# Shaping a Helical Minibinder Against HU

A phenylalanine on a β-strand is the only aromatic residue in an otherwise largely aliphatic and polar site on our target, the DNA-binding protein HU from Alphaproteobacteria. All structures and binding outcomes here are computed predictions, not measurements.

Target sequence: MNKQELIATVADTSGLVKADAVKAVEAVFDAIEASLKKGDEVRLVGFGTFSISKRKASTGRNPRTGEPMTIKASTQPKFKAGKGLKDAVN

Starting binder, 92 residues: SLAEKRRKARPLMIFLLAIAIQFAKNDPSVSPRTVRGLERQLRNAENGRPDYDEIVRELRRAARAATGALRKGIEGILLIARAIARNMRRLS

Folding the sequences together gives this model.
């Protein structure tokens, strides 16, 4: 199932016209993104948790010269499935 | 069919309420009391007794308190909930 099929399912179940279902679904995804940008989790009980993982800047070695160099910090989005979702797929 | 839409509406609303609660919790402008109102509605729906009109009222309260992208997210959920509530009134 892709995003367009999700939107169609929401429209069919709710009775919304497709254009309004698009707006609603996209606003939800944008709110999840905004939460993650702030460092907040989005914990959906019975489903799973969206979060971010930050890798700290650190010092390594240039493999070519052996001299110290900085390894840049990075931020990665993560999803961890909850028990309810894990049970549902089994 | 309308009967099939009614049957599917409860699990959809449960999922949407869980999302709206998290958006509300992540917005400092939304009071803990407002969050607890949404949580009560989630419990009611999980127990098989959703009050779709009350869900709409609680979502509207949360949306009015929220800001930015979180407000828009709650407003999106409210739009879906209002459509569901209309369908439930037509079936009764």
């Amino acid at each position: 199932m892709n995003k367009q099929e999700l939107i169609a399912t929401v429209a069919d179940t709710s009775g919304l016209v497709k254009a309004d279902a698009v707006k609603a679904v996209e606003a939800v995804f944008d709110a999840i993104e905004a939460s993650l940008k702030k460092g907040d989790e989005v914990r959906l009980v019975g489903f799973g948790t969206f979060s971010i993982s930050k890798r700290k800047a650190s010092t390594g070695r240039n493999p070519r010269t052996g001299e110290p160099m900085t390894i840049k910090a990075s931020t990665q989005p993560k999803f961890k499935a909850g028990k309810g979702l894990k049970d549902a797929v089994n | 069919s309308l009967a099939e839409k009614r049957r599917k509406a409860r699990p959809l609303m449960i999922f949407l309420l869980a999302i709206a609660i998290q958006f509300a919790k992540n917005d400092p402008s939304v009071s803990p009391r407002t969050v607890r109102g949404l949580e009560r509605q989630l419990r009611n729906a999980e127990n098989g007794r959703p009050d779709y009109d009350e869900i709409v009222r609680e979502l509207r309260r949360a949306a009015r308190a929220a800001t930015g992208a979180l407000r828009k997210g709650i407003e999106g959920i409210l739009l879906i909930a209002r459509a569901i509530a209309r369908n439930m009134r037509r079936l009764s």

The binder's helix 1 lies against the target's strands and neighbouring helices, while helix 4 covers the helical surface and the loop containing target L16. Each variant changes the current lead, initially this starting binder.

## 1. F23W

Binder F23, in helix 1, packs against target V28, A31 and I32. When the binder is modified through F23W, its predicted affinity falls sharply. No reliable bound arrangement emerges, suggesting that the larger indole ring does not fit this hydrophobic patch.

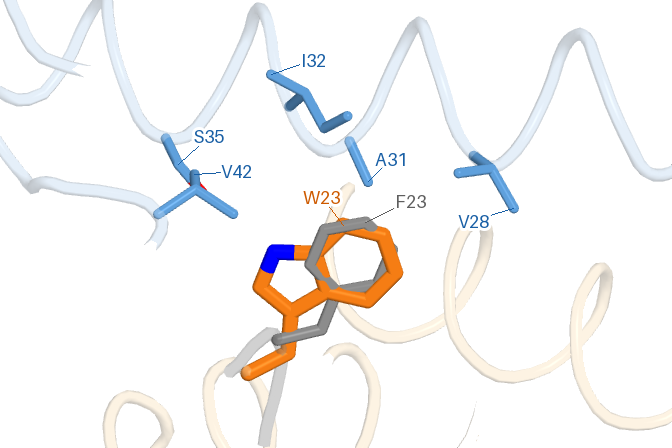
F23W near target V28, A31 and I32, with the old side chain gray, the new one orange and target residues blue. These views use one predicted model apiece and draw its polar contacts as dashes; the text counts only contacts that most of the models share.

## 2. F15N and Q22V

In helix 1, F15 contacts target L44 and F47, while Q22 lies against target V42 and R43 and hydrogen-bonds to the R43 backbone. After F15N and Q22V, predicted affinity is lower. N15 makes no stable contact, V22 keeps only target V42, and binder I19 loses target V28. Lost hydrophobic packing or the missing hydrogen bond could be responsible.

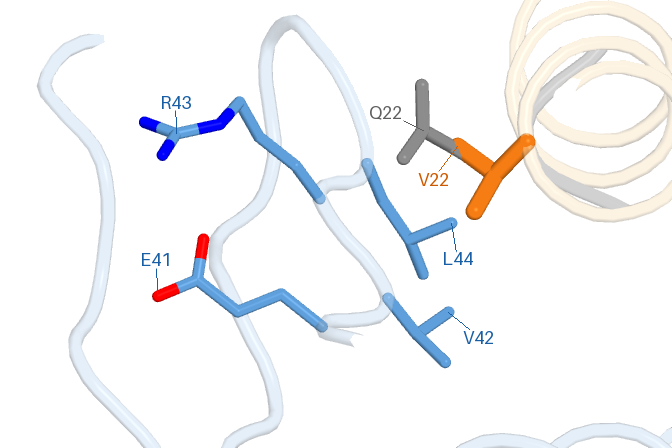
Q22V beside target E41, V42, R43 and L44.

## 3. G76I

Binder G76, in helix 4, just grazes target A24. G76I leaves predicted affinity greatly diminished versus the current lead. The binder cannot be placed with confidence, probably because the helices approach too closely here to admit a branched side chain.

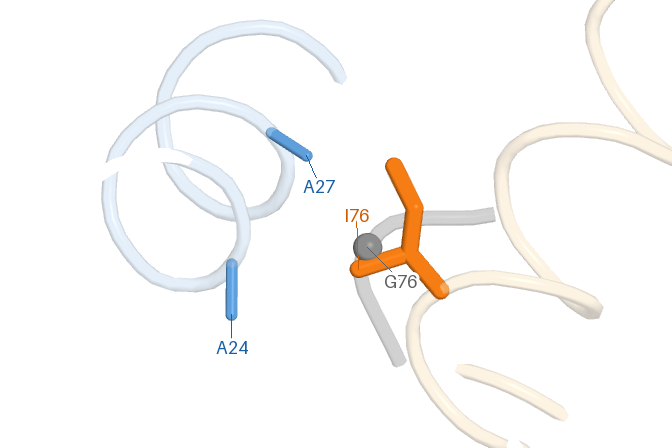
G76I beside target A24 and A27.

## 4. A18L, Q22L and L79A

Binder A18 brushes target L44, Q22 bonds to the target's R43 backbone, and L79 in helix 4 rests on target L16 and D20. The changes are A18L, Q22L and L79A, and the predicted outcome for binding is a steep decline. No dependable complex results. Crowding, loss of the polar amide and reduced packing are all possible causes.

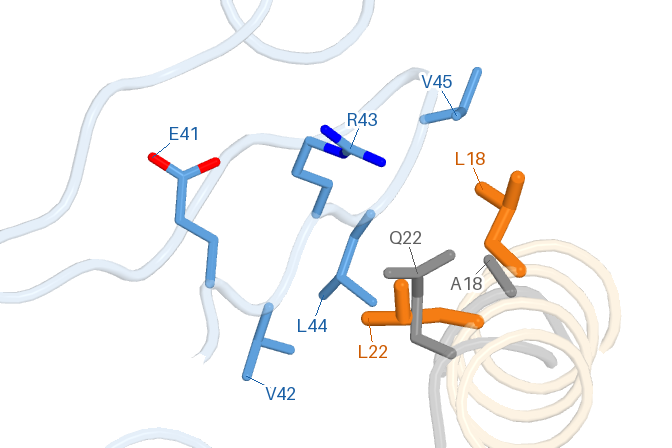
Q22L and A18L near target V42, R43 and L44.

## 5. N87K

Binder N87, late in helix 4, hydrogen-bonds to the backbone of target S14. Through N87K, the binder's predicted affinity rises. K87 bonds instead to the backbones of target D12 and T13. Its long, positively charged side chain plausibly suits the carbonyls exposed at the end of that target helix. N87K is carried forward.

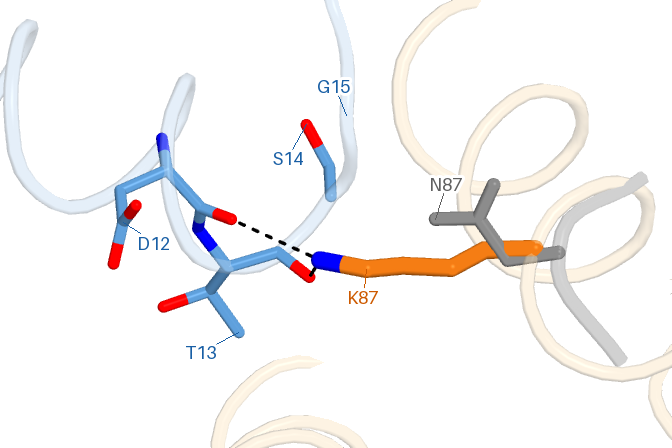
N87K beside target D12, T13, S14 and G15.

## 6. I80M

Binder I80, in helix 4, sits among target V10, L16 and A24. After I80M, modelled affinity is lower. Methionine reaches the same partners, but binder I19 loses target V28. The stiffer, branched isoleucine may seat the whole binder better.

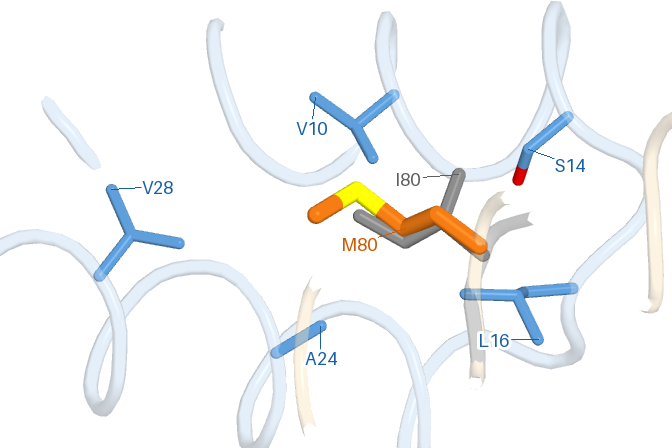
I80M among target V10, L16 and A24.

## 7. L70N and A83Y

In helix 4, L70 lightly touches target A31, S35 and K38, and A83 nestles against target S14 and L16. With L70N and A83Y, expected affinity is much diminished versus the current lead. The binding arrangement becomes uncertain. Tyrosine may crowd the target loop, though the loss of leucine could also matter.

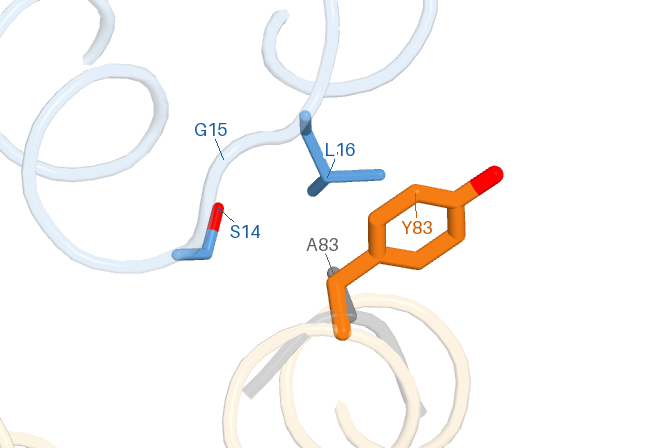
A83Y beside target S14, G15 and L16.

## 8. K5N, I19V and Q22W

Along helix 1, K5 grazes target D12, I19 bridges target V28 and L44, and Q22 engages target V42 and R43. The binder receives K5N, I19V and Q22W, and predicted binding declines steeply. No trustworthy pose remains. Replacing glutamine's backbone-bonding amide with a bulky ring is a plausible cause, but it cannot be separated from the other changes.

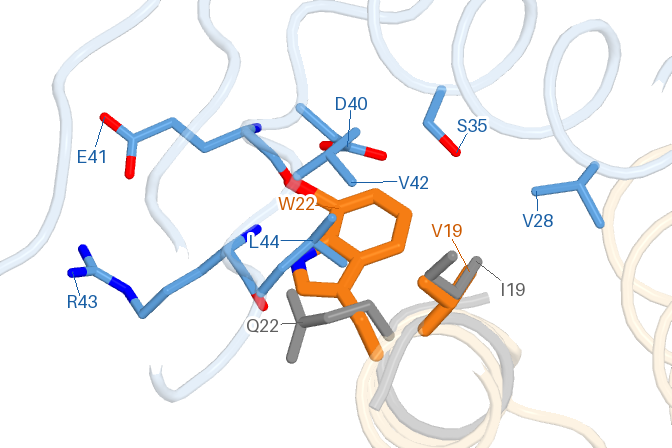
Q22W and I19V near target V28, V42, R43 and L44.

## 9. L12V and A69L

Binder L12, in helix 1, leans on target T13, and A69, in helix 4, skims target D30, A31 and A34. When the binder is modified through L12V and A69L, its computed affinity falls sharply. L69 packs against target A34, but V12 hardly reaches target T13 and binder I19 loses target V28. Trimming one end of the interface while enlarging the other may tilt the binder.

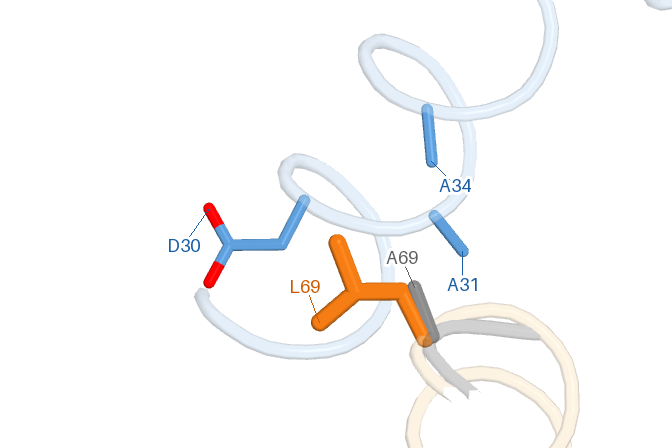
A69L beside target D30, A31 and A34.

## 10. A83Q

The methyl group of binder A83 meets target S14 and L16. After A83Q, predicted affinity is lower. Q83 keeps those partners and adds packing and a backbone hydrogen bond at target G15, yet binder K87 loses its bond to target D12. The new contacts apparently do not repay the disturbance nearby.

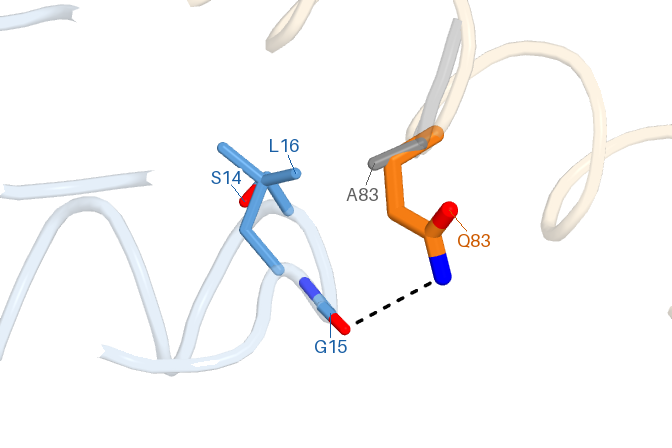
A83Q beside target S14, G15 and L16.

## 11. K72L and A83Y

Binder K72, in helix 4, has only a glancing contact with target A27, while A83 adjoins target S14 and L16. K72L and A83Y leave modelled affinity greatly diminished versus the current lead. Both positions keep their partners, so contacts do not explain the drop. Tyrosine's presence in variant 7 casts suspicion on it, although neither variant isolates it.

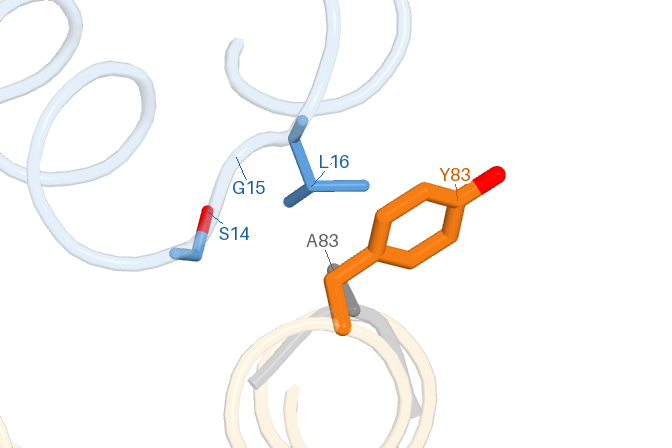
A83Y with target S14, G15 and L16.

## 12. F23I and I77S

Binder F23 covers target V28, A31 and I32, and I77 reaches the same V28 from helix 4. The changes are F23I and I77S, and the predicted outcome for binding is a large decline. I23 retains only target A31 and S77 scarcely meets target V28, though binder L79 gains target A24. Withdrawing hydrophobic cover from V28 on both helices may be too costly.

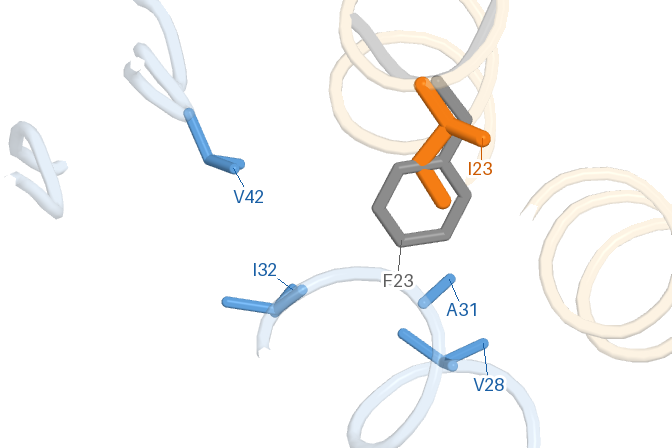
F23I near target V28, A31, I32 and V42.

## 13. F15M and A24S

Binder F15 rests on target L44 and F47, whereas the binder's own A24, also in helix 1, has no lasting target contact. Through F15M and A24S, predicted affinity rises. M15 packs against target F47, and S24 stays out of contact. Flexible methionine may fit well against the aromatic ring, but an indirect effect of serine is possible. Both changes are carried forward.

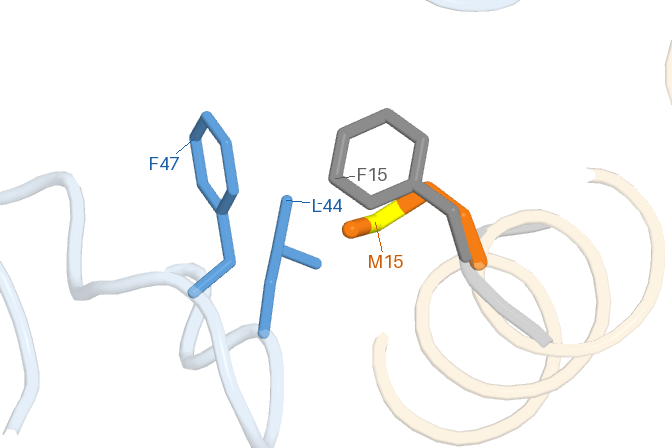
F15M beside target L44 and F47.

## 14. I84F

Binder I84, in helix 4, contacts target S14. After I84F, expected affinity is much lower. F84 touches target T13 as well, and the backbone of binder N26 gains a hydrogen bond to target K38, but binder I19 loses target V28. These distant shifts suggest that the ring displaces the binder.

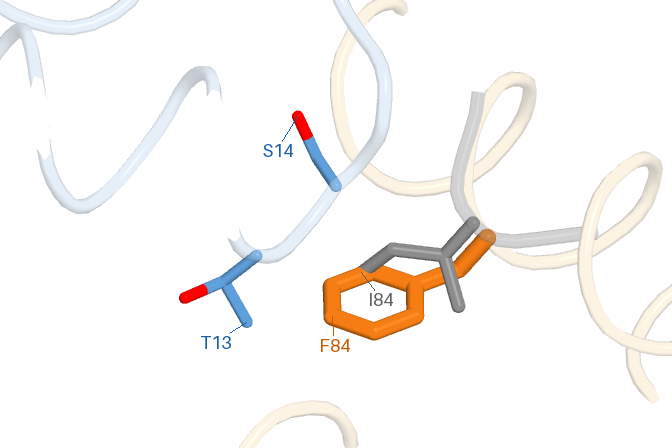
I84F beside target T13 and S14.

## 15. P11K, F23L and E46Q

Binder P11 in helix 1 and E46 in helix 2 make no stable target contact, while F23 meets target V28, A31 and I32. With P11K, F23L and E46Q, predicted affinity is improved over the current lead.

K11 and Q46 remain off the interface, and L23 touches only target A31. Binder L70 now packs against that alanine too, and the backbone of binder N26 bonds to target K38. Leucine may let this region settle closer, and removing proline may steady helix 1, but no single change can be credited. All three are carried forward.

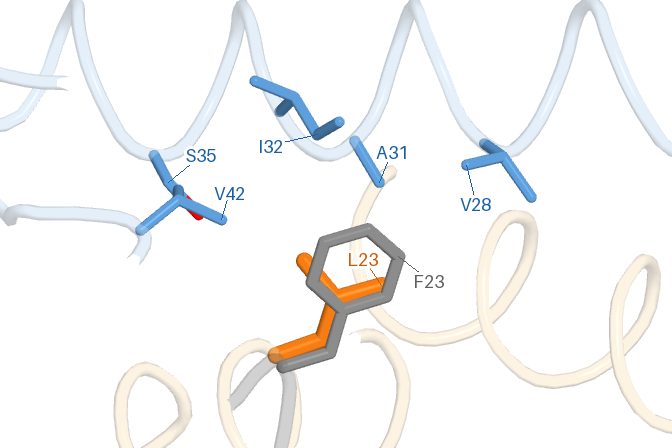
F23L near target V28, A31, I32 and S35.

## 16. M15Y and I77V

In the current lead, M15 contacts both target L44 and F47, and I77 contacts target V28. The binder receives M15Y and I77V, and the predicted outcome for binding is essentially no change. Y15 keeps target F47, V77 only brushes target V28, and binder A18 picks up target L44. Gains and losses may cancel, and neither change is kept.

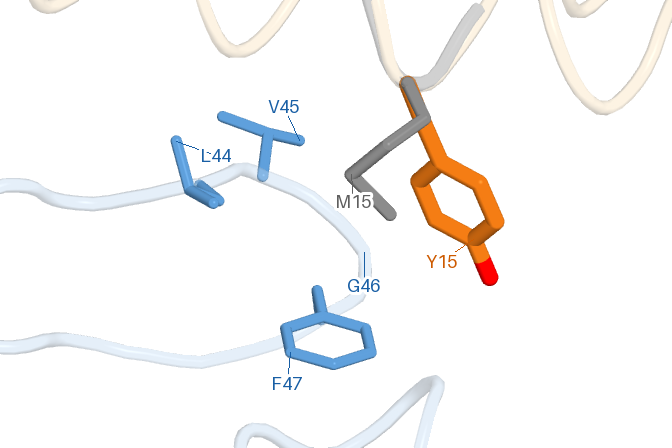
M15Y beside target L44, V45, G46 and F47.

## 17. I80N

Binder I80 now lies against target V10 and A24. When the binder is modified through I80N, its predicted affinity falls sharply. No convincing complex forms, probably because these nonpolar partners offer an amide no hydrogen bonds to replace those it makes with water.

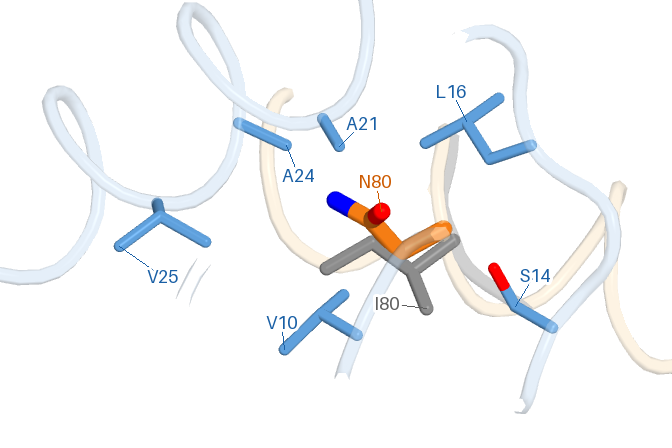
I80N, laid onto the earlier design's pose, near target V10, L16 and A24.

## 18. A83L

Binder A83 still sits against target S14 and L16. After A83L, computed affinity is far lower. Leucine keeps both partners, binder L12 gains target V10, and binder I80 gains target L16, while binder L79 loses target D20. Contacts alone do not explain the decline, but together with A83Q it suggests a limit on size, whatever the polarity.

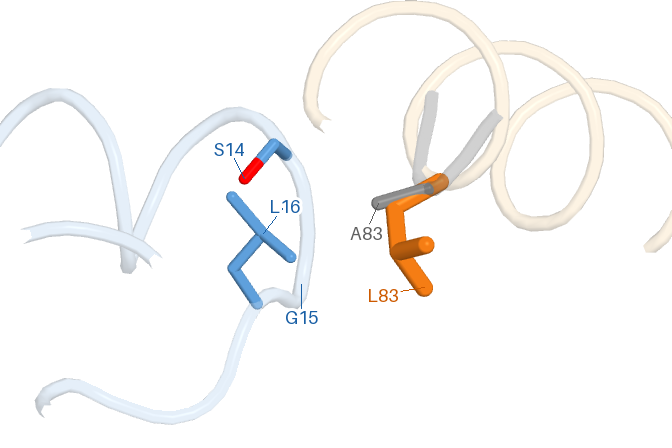
A83L beside target S14, G15 and L16.

## The final design

The best design is variant 15, which carries P11K, F15M, F23L, A24S, E46Q and N87K. Its interface is modelled with confidence, and it is predicted to bind far better than the starting binder.

Final sequence: SLAEKRRKARKLMIMLLAIAIQLSKNDPSVSPRTVRGLERQLRNAQNGRPDYDEIVRELRRAARAATGALRKGIEGILLIARAIARKMRRLS

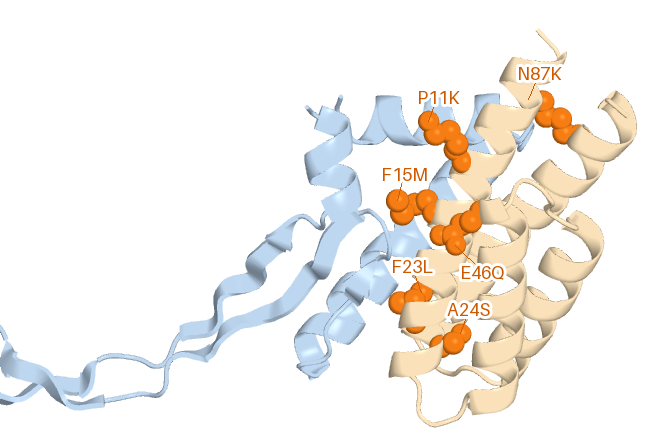
The whole final complex, with the target pale blue, the binder pale orange and side chains that differ from the start as orange spheres.

## What this target wants

The predictions favor a hydrophobic centre built from medium-sized side chains. On binder helix 1, L12 meets target T13, M15 covers target L44 and F47, I19 bridges target V28 and L44, and L23 meets target A31. On helix 4, I77 meets target V28, L79 meets target L16 and D20, and I80 covers target V10 and A24, where isoleucine outperforms methionine and asparagine.

At the edges, they favor polar groups that reach the target's backbone: binder Q22 to R43, binder N26 to E41, and binder K87 to D12 and T13. N26 also bonds to target S35 and K38, though no variant tests it.

They disfavor added bulk where the chains run close, so binder G76 and A83 are best left small, with no tryptophan at binder position 23 or phenylalanine at 84. Every variant that replaces Q22, always alongside other changes, fares worse, as does every variant that pulls I19 off target V28. The predictions favor preserving this close fit over adding contacts with larger side chains.